Student: The target is a methyltransferase domain-containing protein from Bacillota, possibly just one domain of it. Its sequence is MSEHDLTKLAGTFDRVARYFDIVRPLFIGPYRRAAEYALDRLVTSNSSPSIMDIGTGTGTLAGAFAAQGAKVTGVDISRGMLEQARKKHGHRVHFIQAPAHAPGRFGDDSFDMVSAAFALHEMPTDYRARVLGEMKRLAGQKVLIIDYIPNPNPVITLVEHVEKSYYRQFLAEIDDQLKQLFNNYEKKKLNHFMGLYLCDTGVRR

The starting design, an 81-residue minibinder, is MPSKPFSLLDLIFIDFGAANLGDIHDNDADEEIARLADVVARLAEASGHTRDEWADAMKEMAERKGYSLKYYPRFRARLRQ

This is the structural model for those sequences.
């Protein structure tokens, strides 16, 4: 590839990054609706459901849960992301710096629900399975996953390929991983590139 | 005559914008219309196309894909502000 071609390719990636930054606020609505959907499906004997949000980033989903009355703990490995999350949501969300596979010293079923949004597609198969297992262990009722679905925007496919994420493996494997780990789960399309999986943790023996 | 053709990148984000227009919820319509209008204005600026060009393209995409145009008139009006 010529130096001229590399410069043109770099300029294209800069535009992709800029466009993604511009559209990021459009994720607020889908996250709010997914949080509402999942909270509605918790057993109502608990007036303040407890949620752990894995890979919380700047806390957008965690904030959506908190705005709906949940007691939320957000977990991320990135100190910089959590600094932003605390500025935006620290008055109502508790944030912990920890890896997804070991989000702290919490017992089984310590939270009503454990969620992850756009975190699992970044994980290789074995690590994703380990994180899913920990999410199940911590969740007394539900695990909520928000991530990519099939028929993605072509730019998303290109960006995830260049970033060498596990996007394609995630799409191919997630249903089987959930079937092996959970007795029940449902899928719901949120829009043309994202959806949710809502998994039951305590229904079967 | 169009000022210039949309790039492939632009068309992908026109689709994304049109899908979000179709997903606007009645209970939050004012907030969601305003948010989408701001996003599309910024995309138009970044692409070097006008806001009207983006709105026209989003309407055509919604028609082709079967996305709802219920809020398109209000979205278009807000975008022009």
């Amino acid at each position: 590839m010529s130096e001229h071609d590399l410069t043109k390719l770099a300029g294209t990636f800069d535009r992709v990054a800029r466009y993604f930054d511009i559209v990021r606020p459009l994720f607020i609505g889908p996250y709010r609706r997914a949080a509402e959907y999942a909270l509605d499906r918790l057993v109502t004997s608990n007036s303040s459901p407890s949620i752990m949000d894995i890979g919380t980033g700047t806390g957008t989903l965690a904030g959506a849960f908190a705005a709906q009355g949940a007691k939320v703990t957000g977990v991320d490995i990135s100190r910089g992301m959590l600094e932003q999350a605390r500025k935006k949501h620290g008055h109502r969300v508790h944030f912990i710096q920890a890896p997804a596979h070991a989000p702290g010293r919490f017992g089984d079923d310590s939270f009503d629900m454990v969620s992850a949004a756009f975190a699992l597609h970044e994980m290789p198969t074995d690590y994703r399975a380990r994180v899913l297992g920990e999410m199940k262990r911590l969740a007394g009722q539900k695990v909520l996953i928000i991530d990519y679905i099939p028929n993605p925007n072509p730019v998303i496919t290109l960006v995830e390929h260049v970033e060498k994420s596990y996007y394609r493996q995630f799409l191919a494997e997630i249903d089987d991983q959930l079937k092996q780990l959970f007795n029940n789960y449902e899928k719901k399309k949120l829009n043309h590139f994202m959806g949710l999986y809502l998994c039951d943790t305590g229904v079967r023996r | 005559m169009p000022s210039k053709p949309f790039s492939l990148l632009d068309l992908i984000f026109i689709d994304f914008g049109a899908a979000n227009l179709g997903d606007i919820h009645d209970n939050d319509a004012d907030e969601e219309i305003a948010r989408l209008a701001d996003v599309v204005a910024r995309l138009a600026e970044a692409s070097g196309h006008t806001r009207d060009e983006w709105a026209d393209a989003m309407k055509e995409m919604a028609e082709r894909k079967g996305y709802s145009l219920k809020y398109y008139p209000r979205f278009r009006a807000r975008l022009r502000q």

Where do they meet?

Tutor: Two binder helices lie against target Y19, I22, V23 and L26, with V155, H192 and the positive R32 and R33 nearby. All structures and outcomes here are computed, not measured. Each candidate is compared with the baseline, the best design so far.

Student: Binder L9 touches target R15, V16 and Y19, and loop residue H25 hydrogen-bonds to target R33. Does L9I+H25Q improve or worsen binding?

Tutor: Neither; the prediction is neutral, so the baseline stays. I9 keeps those neighbours and adds target T12, while Q25 touches R33 without the hydrogen bond.

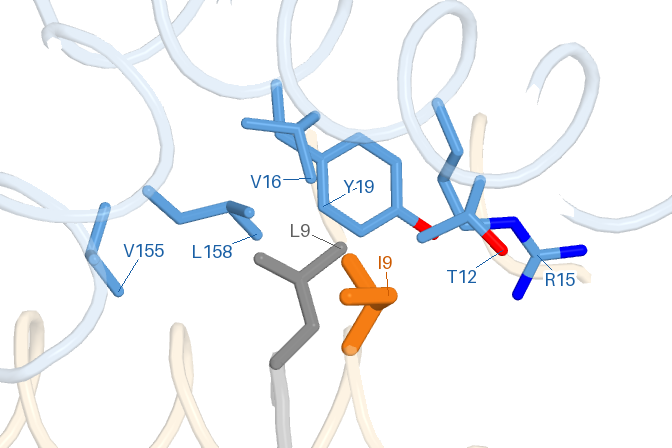
L9I near target R15, V16 and Y19, with the old side chain gray, the new orange and target residues blue. Only one of the repeated predictions is pictured each time, with dashes for its possible hydrogen bonds; a bond that most other predictions lack is treated as absent in the text.

Student: I12, in the binder's first helix, rests against target P154 and V155. Which way does affinity move with I12A?

Tutor: Upward, in the prediction, making this the baseline. A12 touches only V155; perhaps less bulk lets the helix settle better.

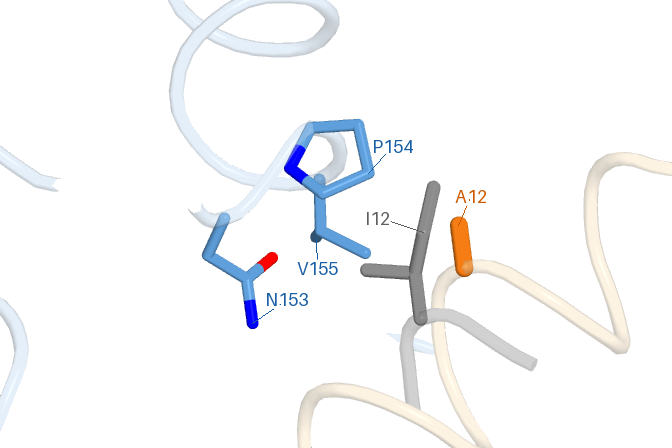
I12A beside target N153, P154 and V155.

Student: Binder D23 touches target N191 and hydrogen-bonds to H192. After D23T, does binding go down?

Tutor: No, predicted binding stays level, and we keep D23. Threonine only grazes both, while binder F16 gains contact with H192, possibly compensating.

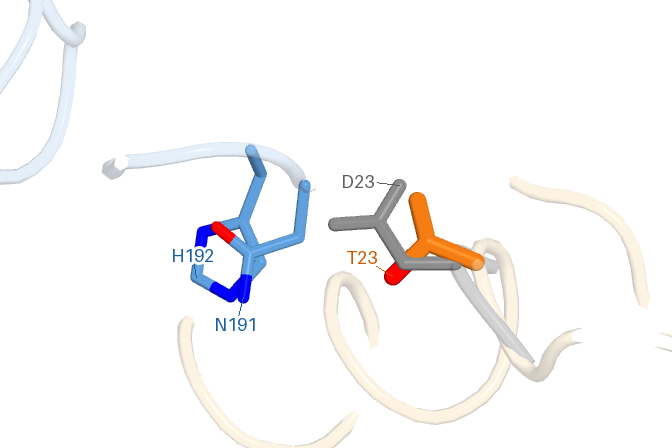
D23T beside target N191 and H192.

Student: Y67, in a binder loop, also touches target H192. Does Y67Q compromise binding?

Tutor: No, it's predicted to match the baseline, which stands. Glutamine has no lasting target contact, so that ring looks dispensable.

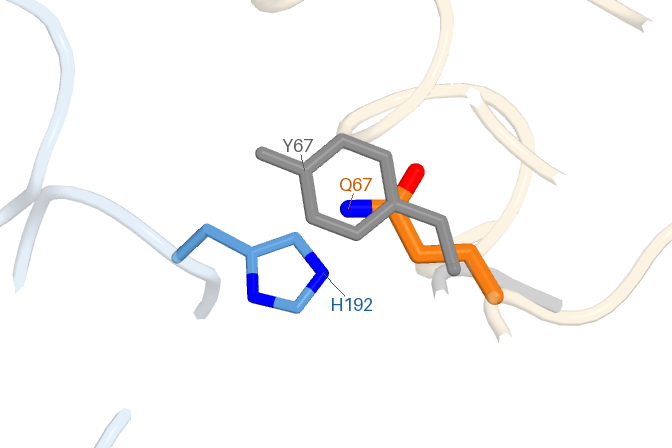
Y67Q near target H192.

Student: Binder A19 meets target H192, and V39, in the second helix, meets I22, V23 and L26. Does A19L+V39E make a weaker binder?

Tutor: Yes, far weaker by prediction, so it's dropped. No reliable bound arrangement emerges. Glutamate could be burying a charge among hydrophobic residues, or leucine crowding H192; the pair can't be separated.

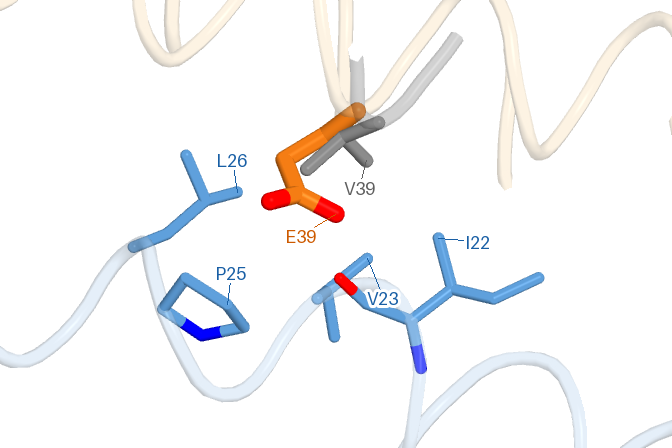
V39E beside target I22, V23 and L26.

Student: Back to binder D23, hydrogen-bonded to target H192. Would D23E bind less well?

Tutor: No, about as well in the model, and D23 stays. The longer acid keeps the hydrogen bonding, though threonine fared similarly without it.

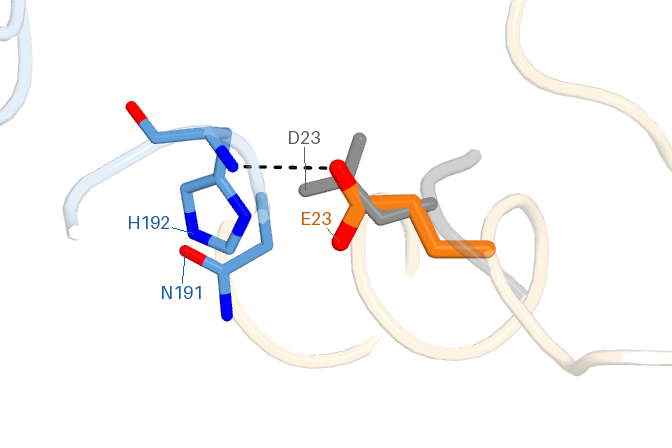
D23E beside target N191 and H192.

Student: Binder D15 only brushes target N153. Is D15N better or worse?

Tutor: Neither, as computed, so nothing changes. Asparagine makes no consistent contact, suggesting the charge contributes little.

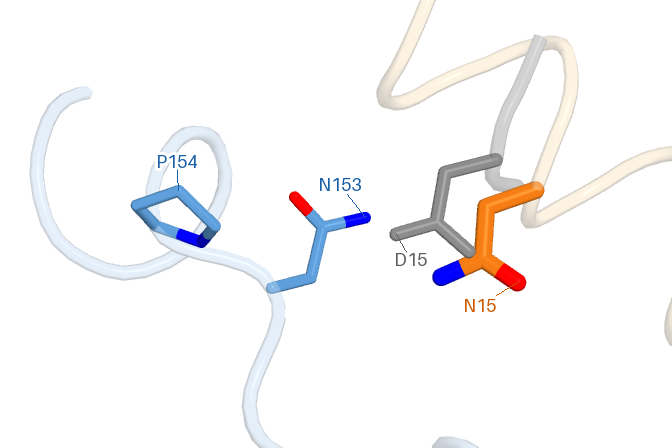
D15N near target N153 and P154.

Student: In the first helix, G17 has no regular target contact and N20 touches target L26. Where does G17L+N20S take affinity?

Tutor: Predicted affinity rises, and both swaps join the baseline. L17 skims target V23 and L26, and S20 skims L26, while binder L43 loses target V23 and binder A46 loses Y19. Replacing glycine may steady the helix, but neither swap can be credited alone.

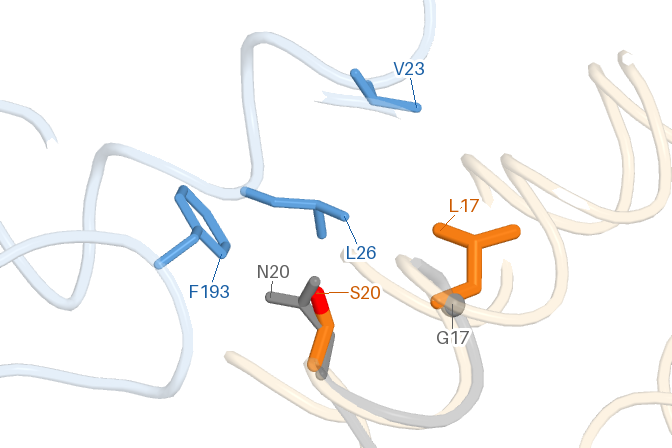
G17L+N20S near target V23, L26 and F193.

Student: E32, in the binder's second helix, forms a salt bridge with target R33. Does binding fall after E32Y?

Tutor: No, it's modelled as level, and E32 remains. Tyrosine leans on target L26 instead, perhaps trading charge pairing for hydrophobic contact.

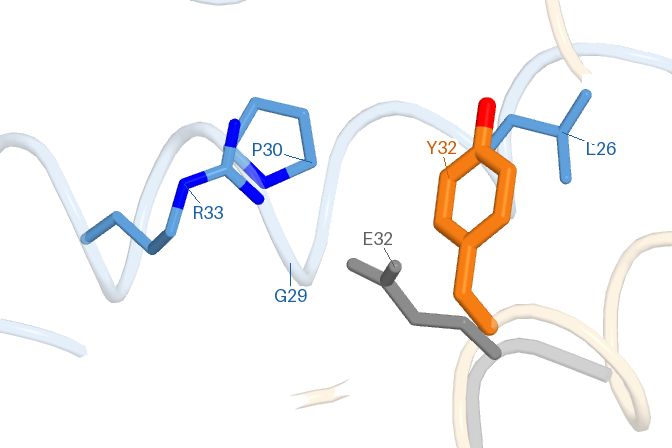
E32Y near target L26 and R33.

Student: Binder loop residue D28 pairs with the charges of target R32 and R33. Does D28W compromise binding?

Tutor: No, the predictions match, so D28 stays. Tryptophan lies against both arginines, which may offset the lost salt bridges.

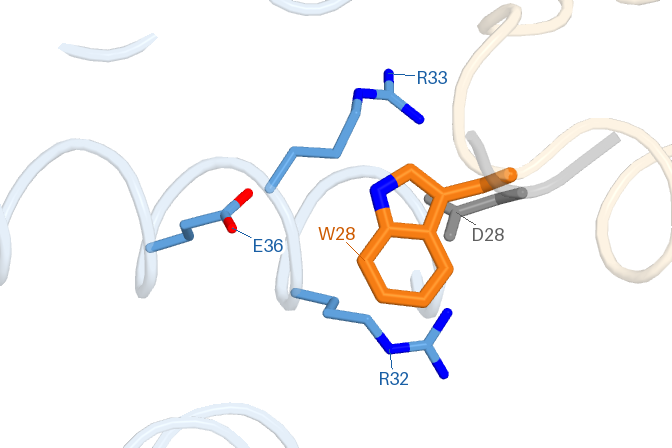
D28W beside target R32 and R33.

Student: Does D15V weaken things, where the binder's aspartate grazes target N153?

Tutor: Not weaker, just equivalent in the prediction, and it isn't kept. Valine also grazes N153, so this position seems tolerant.

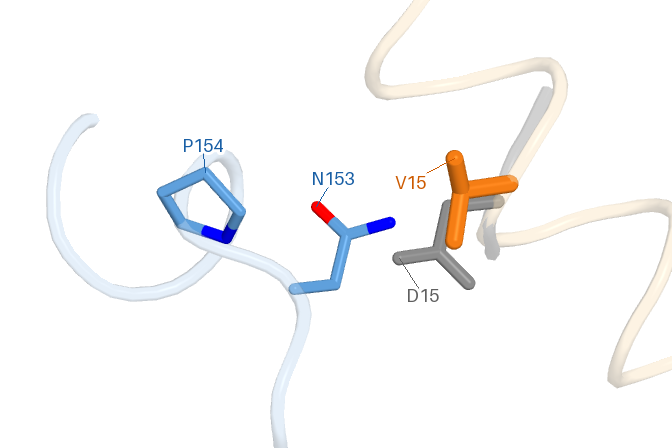
D15V near target N153 and P154.

Student: Binder H25 now rests on target R33 without a hydrogen bond. Would H25N bind less well?

Tutor: No, it's expected to bind better and becomes the baseline. Asparagine touches R33 too, so the contacts don't explain the gain.

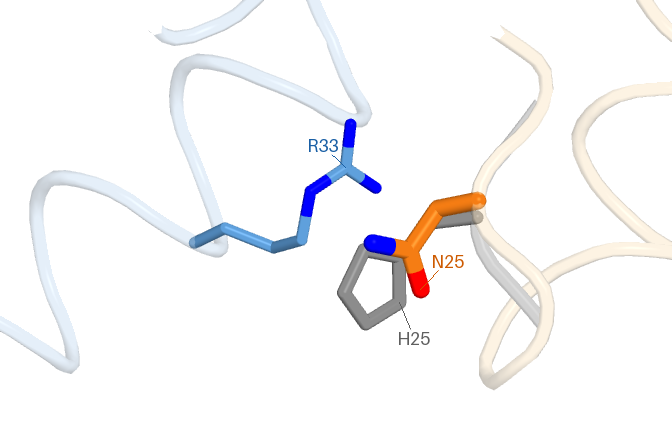
H25N beside target R33.

Student: D10, in the binder's first helix, hydrogen-bonds to target Y19. Does D10M help or hurt?

Tutor: It hurts predicted binding and is set aside. Methionine hardly reaches Y19, and binder F16 loses target V155. The short polar side chain may help position this helix.

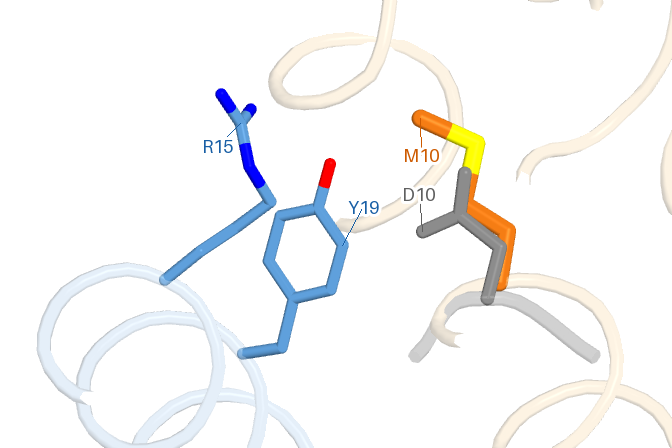
D10M near target R15 and Y19.

Student: Binder F16 nestles among target V155, I156, H192 and F193, with a backbone hydrogen bond to H192, which binder A19 also touches. Which way does affinity go with F16K+A19I?

Tutor: Sharply downward in the model, so the baseline holds. K16 retains only F193. I19 still meets H192, but binder S20 loses its hydrogen bond there, and binder F13 loses V155. Lysine probably suits this largely hydrophobic hollow poorly, though isoleucine's bulk may share the blame.

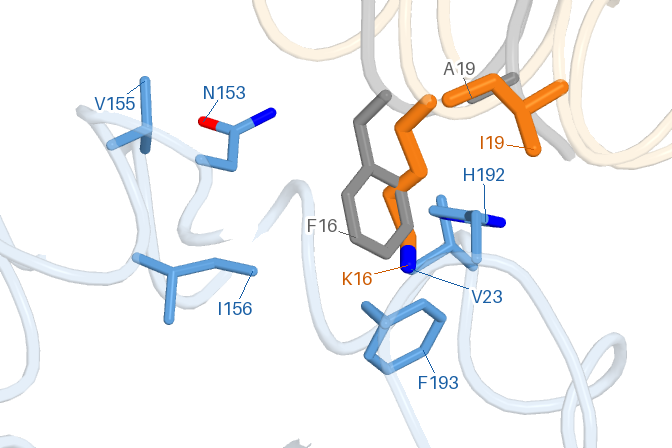
F16K+A19I among target V155, I156, H192 and F193.

Student: Binder N25 lies against target R33. Does binding drop with N25D?

Tutor: No, it's computed to stay level, and N25 remains. Aspartate adds a salt bridge to R33, but exposed charge pairs often earn little in competition with water.

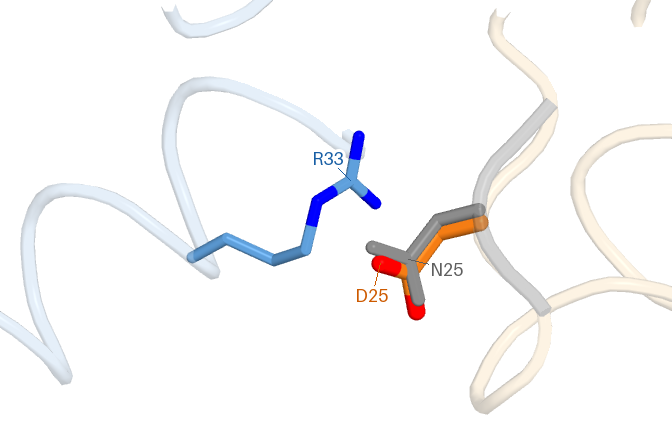
N25D beside target R33.

Student: Binder V39 covers target I22, V23 and L26. Does V39N compromise binding?

Tutor: Yes, according to the prediction, so valine stays. Asparagine keeps only I22, and binder L36 loses L26. A polar amide likely fits badly on this greasy patch.

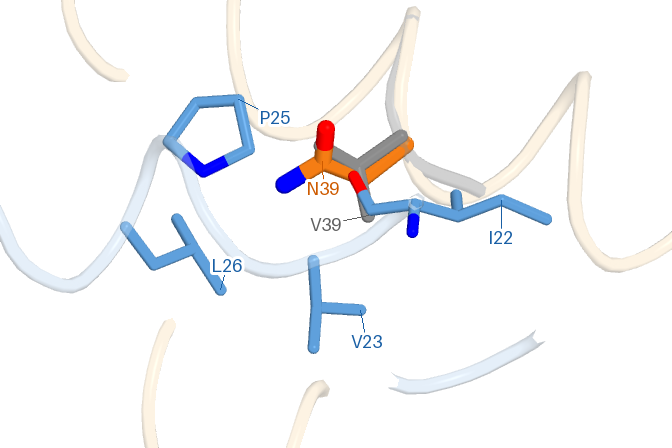
V39N beside target I22, V23 and L26.

Student: Binder D10 has that hydrogen bond to target Y19. Does D10E give a weaker binder?

Tutor: Yes, a weaker one as modelled, and D10 is retained. Glutamate keeps both charge and hydrogen bond, yet binder L9 loses contact with Y19. Together with methionine, that suggests length matters here.

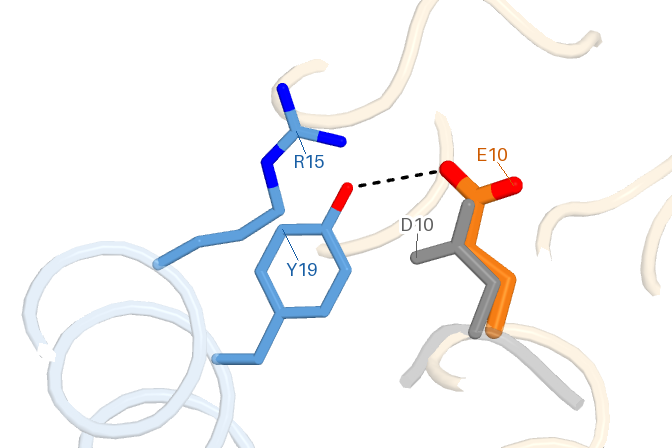
D10E near target R15 and Y19.

Student: F13, in the binder's first helix, touches target Y19, V23 and V155. Would F13I bind less well?

Tutor: Yes, less well by prediction, so F13 stays. Isoleucine reaches only Y19, and binder F16 shifts toward V23 and L26, losing V155, I156 and its hydrogen bond to H192. The ring apparently spans the site and holds F16 in place.

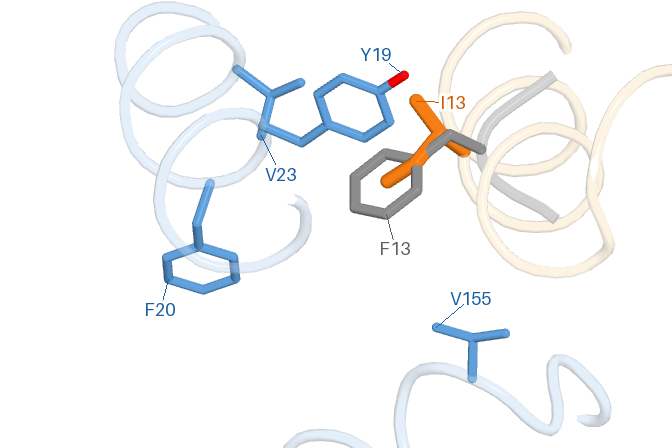
F13I among target Y19, F20, V23 and V155.

Student: Which design is best overall?

Tutor: The one carrying I12A+G17L+N20S+H25N, predicted to bind far better than the start, with a confidently modelled interface: MPSKPFSLLDLAFIDFLAASLGDINDNDADEEIARLADVVARLAEASGHTRDEWADAMKEMAERKGYSLKYYPRFRARLRQ

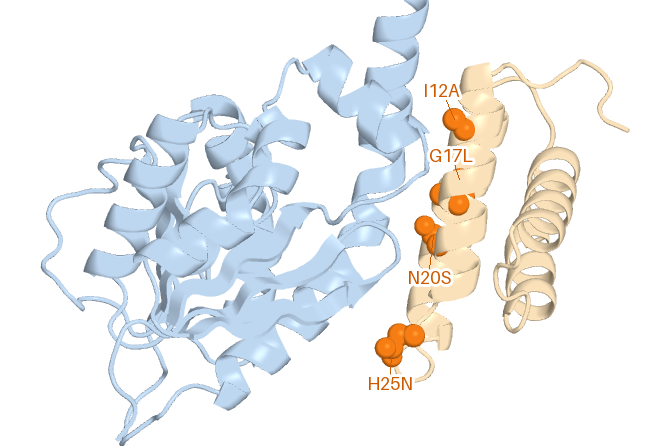
The final complex, target pale blue and binder pale orange, with side chains that differ from the start as orange spheres.

Student: So what does this target want from a binder?

Tutor: The predictions favor a hydrophobic centre: an aromatic ring at binder 13 spanning target Y19, V23 and V155, and nonpolar valine at 39 over I22, V23 and L26. They probably also favor F16 against V155, I156 and F193, with a small A19 beside H192, though those positions changed only in paired swaps.

Around that centre, they favor short aspartate at binder 10 for target Y19, alanine over isoleucine at 12, L17 together with S20, and asparagine or aspartate at 25 beside target R33. Binder positions 15, 23, 28, 32 and 67 tolerate the swaps tried, and individual salt bridges to the target's arginines seem to matter little. The changes to avoid are lengthening residue 10, losing the ring at 13, and putting polar or charged side chains into the hydrophobic centre.